# Mutating a nanobody against a Leptospira RHS repeat protein

The target was an RHS repeat protein from Leptospira, possibly a single domain of it. The site lay mostly across its β-strands and extended into adjoining loops.

Target sequence: MIQNIYNEEKKQIASTKFEYDGKGKLLTRTNVQGEQERKNQLNYGSKSQLQSFTFHVKQNNKWELQKTHELIYK

Starting nanobody: QVQLVESGGGLVRPGGSLRLSCAASGSSIAFYDMGWYRQAPGKQRELVARIYVDGFTDYADSVKGRFTISRDNAKNAVYLQMNSLKPEDTAVYYCNAEPMDPRGPDYWGQGTQVTVSS

The predicted pose of the binder on its target:
């Protein structure tokens, strides 16, 4: 699935691609904005509960992990 | 479900500043893209600023350089710093939470009035 993002002048300024697993859970979101490419990978625990997601930036044609965001459930 | 409550609106003179706050409850905003929208009388609601889960931001051209969106996931809150305010910024401002999965529902606050007038 792809979403395109437009500015006030109706010019496309970004695109987001969504990838799902066979059970319909979101696995990857990739955002392209100009020359910048960013990716989030979603990690699920037992019972399909989101446990964490990553932030990657494409540098020198390679995905470089920048941060992992851990979710804490109370 | 995410519940959003805006605050910080008010009356200010041109050139002034306001800071809007959006308090979230029900779920952590850590996995939501957050945004501020505004609607002036007789106009359609428009995007003002958006901040993604990874911290990247987008701004409407009309507010670039004057407004700054930020998020504090630990406090479950989103902010809009509005500087150099102009009469054309007068509107009701709404906080929005959009899930990373676009097939899920958006959530909206009730809005807070910002009036910029002499």
């Amino acid at each position: 699935m792809i979403q395109n993002i437009y500015n006030e002048e109706k010019k496309q300024i970004a695109s987001t691609k969504f990838e799902y697993d066979g059970k319909g859970k979101l696995l990857t979101r990739t955002n392209v904005q100009g020359e910048q490419e960013r990716k989030n990978q979603l990690n699920y625990g037992s019972k399909s509960q989101l446990q964490s997601f990553t932030f990657h930036v494409k540098q020198n044609n390679k995905w470089e992990l920048q941060k992992t965001h851990e979710l804490i459930y109370k | 479900q995410v519940q959003l409550v805006e605050s910080g609106g008010g009356l200010v003179r041109p050139g002034g500043s306001l800071r809007l706050s959006c308090a979230a409850s029900g779920s952590s905003i850590a996995f939501y893209d957050m945004g501020w929208y505004r609607q002036a009388p007789g106009k359609q609601r428009e995007l003002v600023a958006r901040i993604y889960v990874d911290g990247f931001t987008d701004y409407a051209d009309s507010v670039k350089g004057r407004f700054t969106i930020s998020r504090d996931n630990a406090k479950n809150a989103v902010y809009l710093q509005m500087n150099s305010l102009k009469p054309e910024d007068t509107a009701v401002y709404y906080c929005n939470a959009e899930p990373m999965d676009p097939r899920g529902p958006d959530y909206w606050g009730q809005g807070t009035q910002v009036t910029v007038s002499s």

Residues are numbered sequentially along each chain, with no antibody scheme. Every structure and binding outcome here came from prediction, and nothing was measured.

The site mixed positive charges with hydrophobic side chains. The nanobody initially met it with all three binding loops: Asp33 in CDR1 formed a salt bridge with target Arg29, Asp54 in CDR2 paired with target Arg38, and CDR3 lay against target residues including Phe18, Tyr20 and Leu26. Each design was built from and compared with the reference, meaning the best design so far, beginning with the starting nanobody.

## Design 1: D33N and D101A

Together, D33N and D101A were strongly disfavored by the calculation. Binder Asp33 had paired with target Arg29, while binder Asp101 had hydrogen-bonded to target Tyr20 and touched Leu26. The mutations removed both negative charges. The variant could not be placed reliably on the target, and neither mutation could be blamed individually.

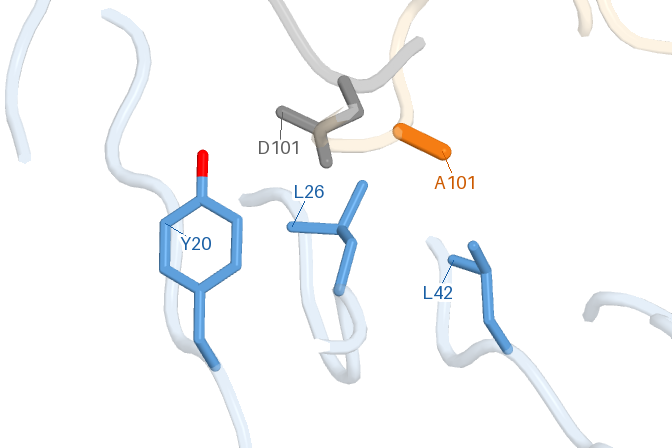
D101A, overlaid on the earlier design's pose, with the old side chain gray, the new one orange and target Tyr20, Leu26 and Leu42 blue. The close-ups each come from a single predicted structure, whose polar contacts are dashed; the description keeps to bonds found in a majority of the models.

## Design 2: M100G

With M100G in CDR3, the nanobody was predicted to bind much more tightly. Met100 had rested against target Arg29, Leu42 and Phe53, whereas glycine only grazed Phe18, Leu26 and Arg29. Meanwhile, binder Phe31 left target Leu71 and settled against Leu26, Arg29 and Leu42. Removing the methionine side chain probably freed a largely hydrophobic patch for this aromatic ring. This design became the reference.

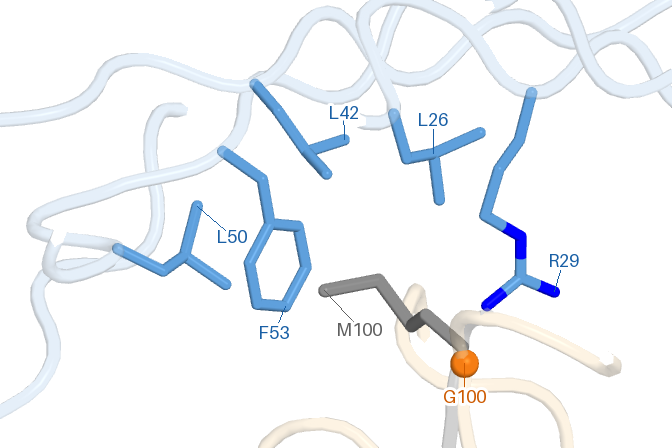
M100G with target Leu26, Arg29, Leu42, Leu50 and Phe53.

## Design 3: D54V and R103K

Combining D54V in CDR2 with R103K in CDR3 was computed to be highly unfavorable. Valine touched target Asn31 and Arg38 but lacked the aspartate's salt bridge to Arg38, hydrogen bond to Asn40 and contact with Phe55. Lysine stayed against target Tyr20 without the arginine's hydrogen bond to the Gly24 backbone. The lost polar interactions plausibly mattered, though this design did not separate the mutations.

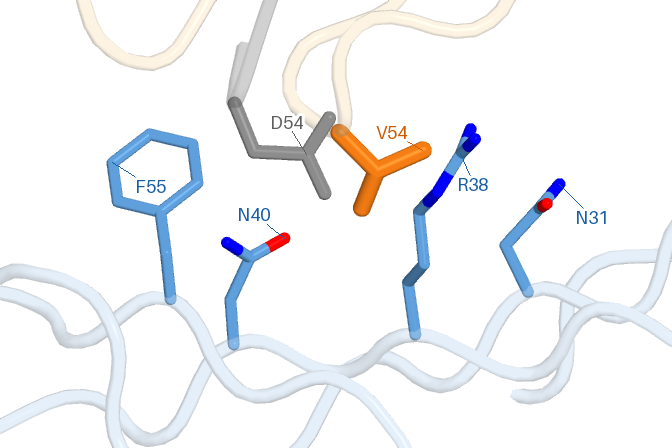
D54V with target Asn31, Arg38, Asn40 and Phe55.

## Design 4: E98I and D101L

The CDR3 mutations E98I and D101L gave a design predicted to bind far more weakly. Binder position 98 only brushed target Gln3, before and after. Binder Leu101 gave up the aspartate's hydrogen bond to target Tyr20 and lay against Leu26, Leu42 and Phe53, while binder Phe31 returned to target Leu71. Leucine may have competed with Phe31 for the patch, although E98I could also have contributed.

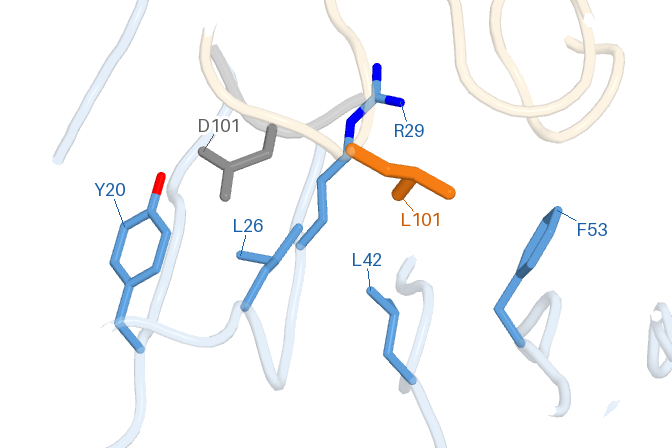
D101L with target Tyr20, Leu26, Arg29, Leu42 and Phe53.

## Design 5: I29F

I29F, in the binder's CDR1, was disfavored by the calculation. Neither isoleucine nor phenylalanine touched the target consistently, so the contacts did not explain the result.

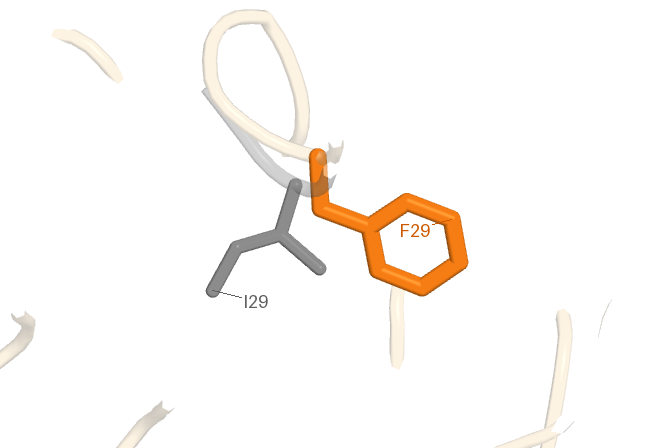
I29F, with no target residue near enough to draw.

## Design 6: D33Y

D33Y was computed to be very unfavorable. A bulky, neutral ring replaced the small carboxylate that had paired with target Arg29, and no dependable binding arrangement emerged. Lost charge, added bulk or both could have been responsible.

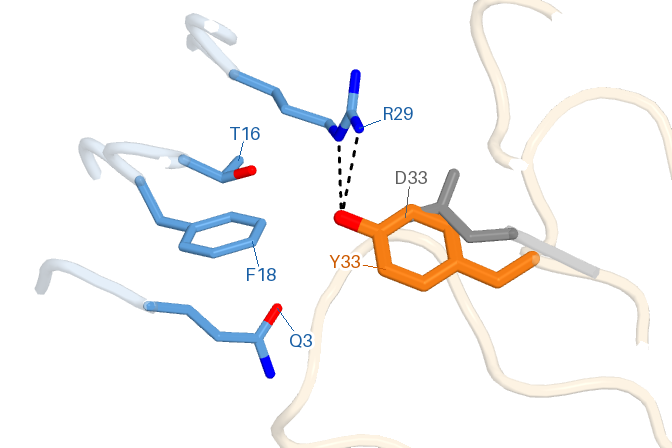
D33Y with target Gln3, Thr16, Phe18 and Arg29.

## Design 7: F31W

Carrying F31W in CDR1, the nanobody was predicted to bind much more weakly. Tryptophan kept contact with target Leu42, Leu50 and Phe53 but exchanged Leu26 and Arg29 for Asn40. Among other losses, binder Asp54 no longer hydrogen-bonded to that asparagine. The larger ring seems to have disturbed its neighbors despite suiting the patch chemically.

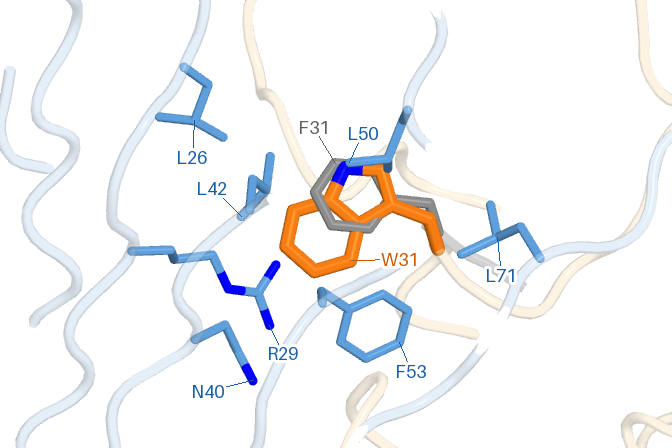
F31W with target Leu26, Arg29, Asn40, Leu42, Leu50, Phe53 and Leu71.

## Design 8: D33E

D33E was heavily disfavored by the calculation. Glutamate preserved the salt bridge with target Arg29, but surrounding contacts changed. Binder Ala30 and Phe31 found new partners, while binder Arg50 left target Ile5 and binder Asp54 lost its hydrogen bond to target Asn40. Accommodating the extra methylene probably shifted the interface, suggesting that length mattered here even with the charge intact.

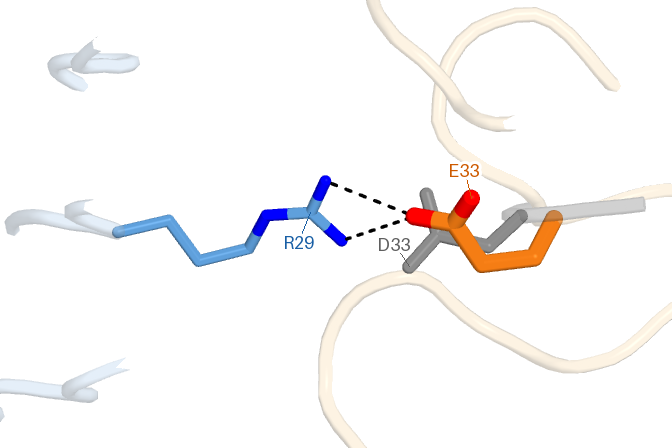
D33E with target Arg29.

## Design 9: S28I and V53I

With S28I in CDR1 and V53I in CDR2, the nanobody was predicted to bind more tightly. Binder Ser28 had lacked a regular partner, whereas Ile28 reached target Tyr73. Binder Ile53 retained the valine's contacts with target Arg29 and Phe53 and added Asn40. The extra packing apparently outweighed binder Phe31 losing target Leu26 and Arg29, though either mutation could have supplied the gain. Both joined M100G in the new reference.

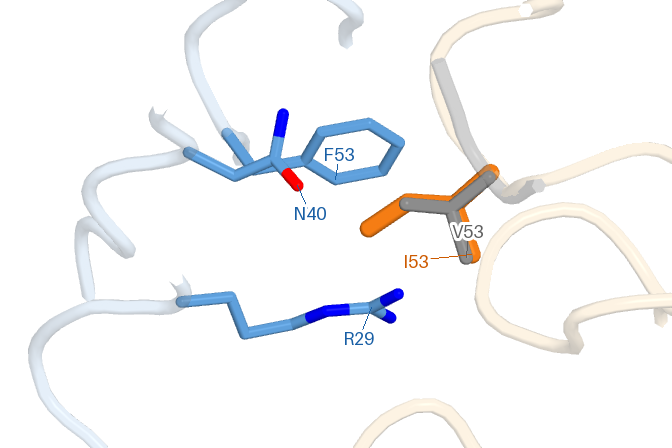
V53I with target Arg29, Asn40 and Phe53.

## Design 10: Y52V

The CDR2 mutation Y52V was computed to be strongly unfavorable. Tyrosine had only skimmed target Ile5, Ala14, Arg29, Asn31 and Arg38, and valine made no lasting contact. Nearby, binder Asp54 lost its salt bridge to target Arg38, and binder Ile53 separated from target Asn40. The ring may have supported the loop's position despite its own light contacts.

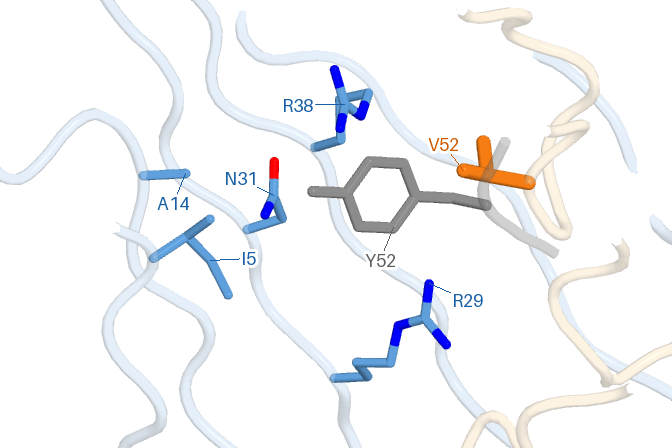
Y52V with target Ile5, Ala14, Arg29, Asn31 and Arg38.

## Design 11: I53R

I53R was sharply disfavored by the calculation. Isoleucine had fitted against target Arg29, Asn40 and Phe53, but the variant's placement was uncertain. A long, positive side chain beside target Arg29 could have caused both crowding and repulsion.

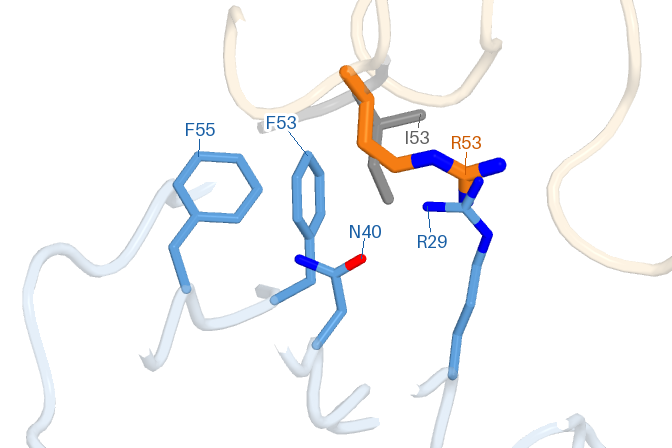
I53R with target Arg29, Asn40, Phe53 and Phe55.

## Design 12: G55D and G100F

The design with G55D in CDR2 and G100F in CDR3 was predicted to bind far more weakly. Binder Asp55 gained a salt bridge to target Lys67, where glycine had lacked a consistent partner. Binder Phe100 traded the glycine's backbone hydrogen bond to target Arg29 for packing against Leu26, Arg29, Leu42 and Leu50. Binder Phe31 moved from target Leu42 and Phe53 to Leu71. This again suggested competition for the patch, although the effect of G55D was not isolated.

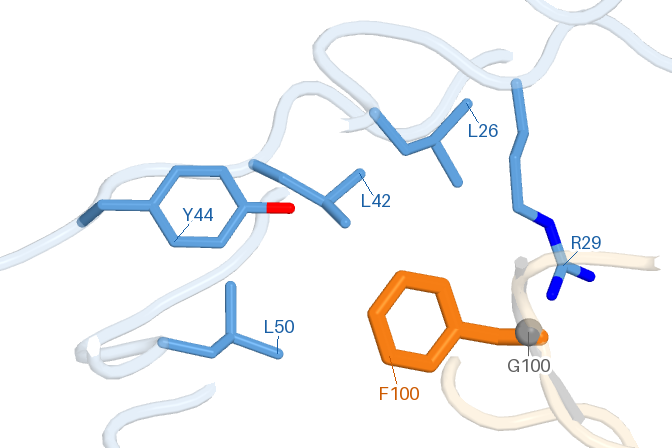
G100F with target Leu26, Arg29, Leu42, Tyr44 and Leu50.

## Design 13: D58L

The CDR2 mutation D58L was computed to be favorable. Aspartate had hydrogen-bonded to target Gln33, whereas leucine leaned against that residue and also reached Ile5 and Ile13. Binder Thr57 gained a backbone hydrogen bond to target Gln33, and binder Tyr52 settled against target Asn31. Leucine probably helped by covering hydrophobic surface while its neighbor took over the hydrogen bonding. D58L was added to the reference.

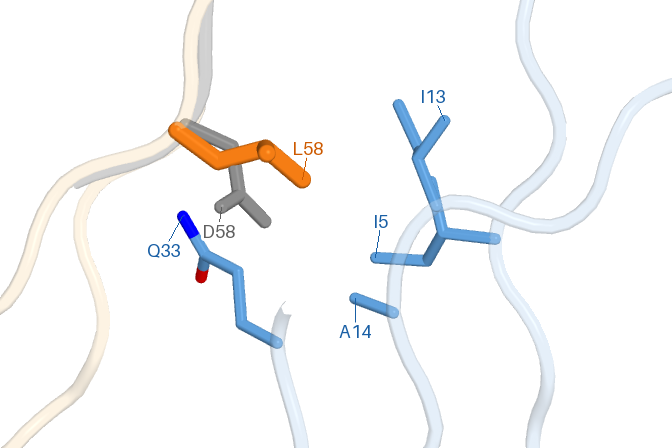
D58L with target Ile5, Ile13, Ala14 and Gln33.

## Design 14: D54S

D54S left the nanobody predicted to bind much more weakly. Serine hydrogen-bonded to target Asn31 and made a backbone hydrogen bond with Arg38, but the aspartate's salt bridge and its contacts with target Asn40 and Phe55 disappeared. Binder Ile28 also lost target Tyr73. Neutral hydrogen bonds apparently could not replace the charge pair, consistent with the valine in design 3.

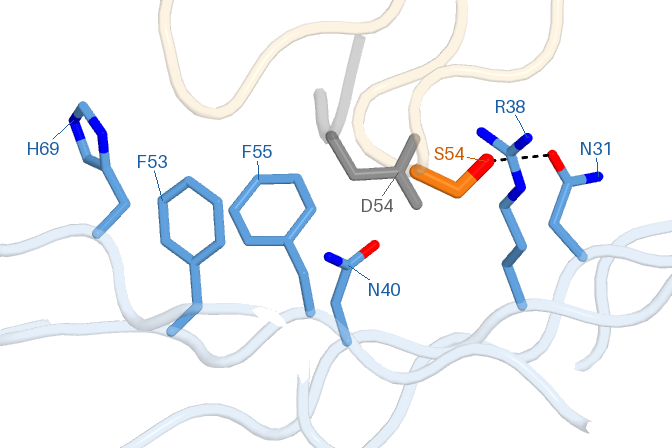
D54S with target Asn31, Arg38, Asn40, Phe53, Phe55 and His69.

## Design 15: F56D

F56D, in CDR2, was computed to be roughly neutral. Phenylalanine had lain across target Gln33, Gln36 and Arg38, while aspartate contacted just Arg38 and formed a salt bridge with it. The new attraction may have balanced the lost packing. The reference kept Phe56.

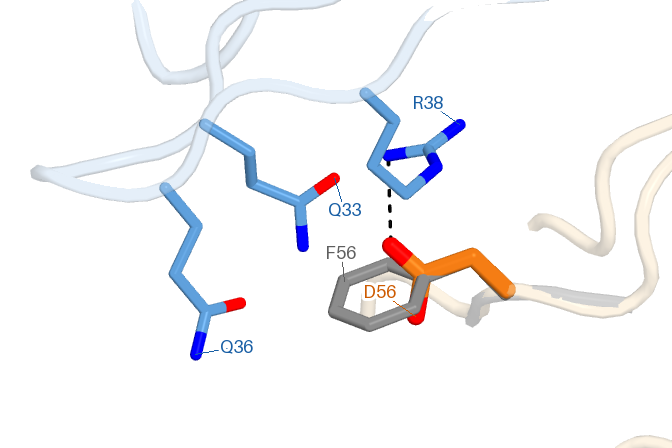
F56D with target Gln33, Gln36 and Arg38.

## Design 16: I53H

I53H was strongly disfavored by the calculation. Histidine kept the isoleucine's packing against target Asn40 and Phe53 and hydrogen-bonded to Arg29 and Asn40. However, binder Asp54 lost its own bond to target Asn40, and binder Ile28 and Tyr52 lost contacts too. As with arginine, a larger, more polar side chain seemed to fit this space poorly.

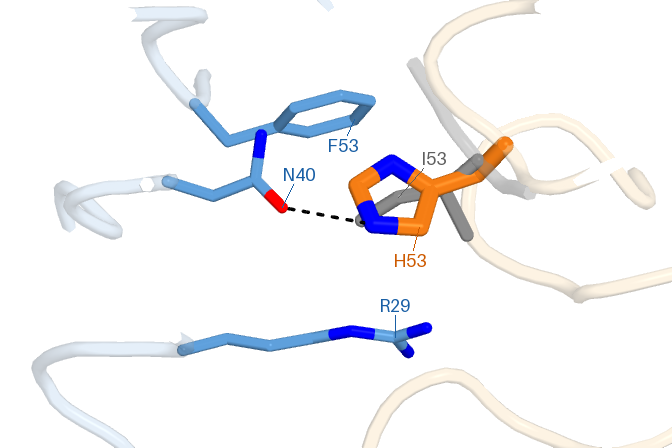
I53H with target Arg29, Asn40 and Phe53.

## Design 17: R103T

With R103T, predicted binding was essentially unchanged. Threonine stayed against target Tyr20 but lacked the arginine's hydrogen bond to the Gly24 backbone. Elsewhere, binder Ser62 gained a hydrogen bond to target Glu8, so the lost bond was perhaps minor or compensated. The reference kept Arg103.

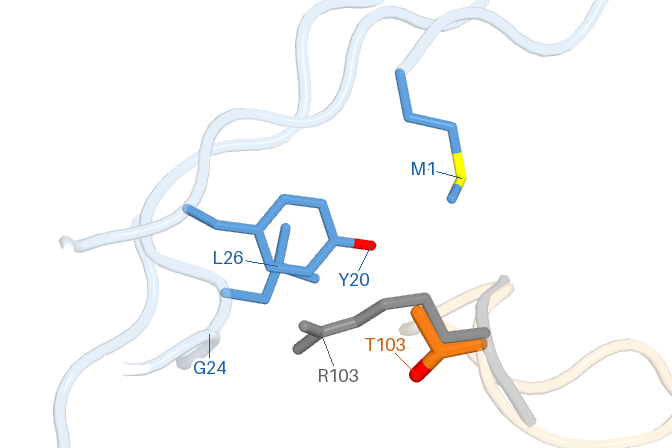
R103T with target Met1, Tyr20, Gly24 and Leu26.

## The final design

Design 13 was the best overall, carrying S28I, V53I, D58L and M100G. It was predicted to bind much more tightly than the starting nanobody, and its interface was modelled with confidence.

Final sequence: QVQLVESGGGLVRPGGSLRLSCAASGSIIAFYDMGWYRQAPGKQRELVARIYIDGFTLYADSVKGRFTISRDNAKNAVYLQMNSLKPEDTAVYYCNAEPGDPRGPDYWGQGTQVTVSS

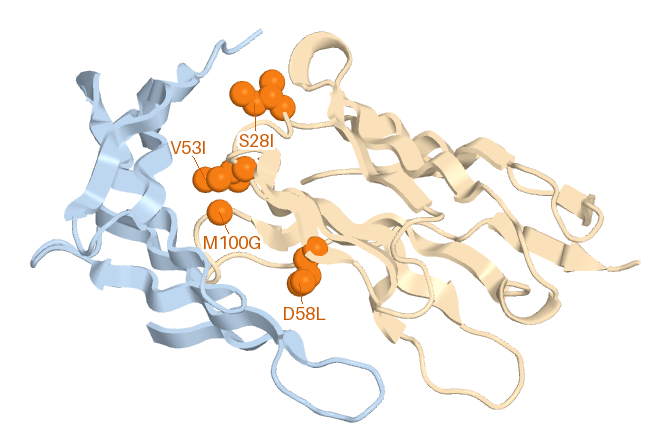
The final complex, with the target pale blue, the binder pale orange and side chains that differ from the start as orange spheres.

## What this target wants from a binder

The predictions favored aspartates at binder positions 33 and 54, facing target Arg29 and Arg38. Every design replacing either was strongly disfavored, even with glutamate at 33.

Around these charges, they favored hydrophobic side chains of suitable size: Phe31 against target Leu42, Leu50 and Phe53, and binder Leu58 against target Ile5 and Ile13. Isoleucines at binder positions 28 and 53 were favored as a pair. Glycine was preferred at 100, probably to leave room for Phe31, and tyrosine over valine at 52, perhaps to support CDR2. Binder Asp101 retained its hydrogen bond to target Tyr20, though it was never mutated alone. Binder positions 56 and 103 tolerated aspartate and threonine, respectively.

The calculations argued against bulk at binder position 100, tryptophan at 31, phenylalanine at 29 and large polar residues at 53. A new hydrogen bond or salt bridge was no assurance of tighter predicted binding, especially when neighboring contacts were lost along the way.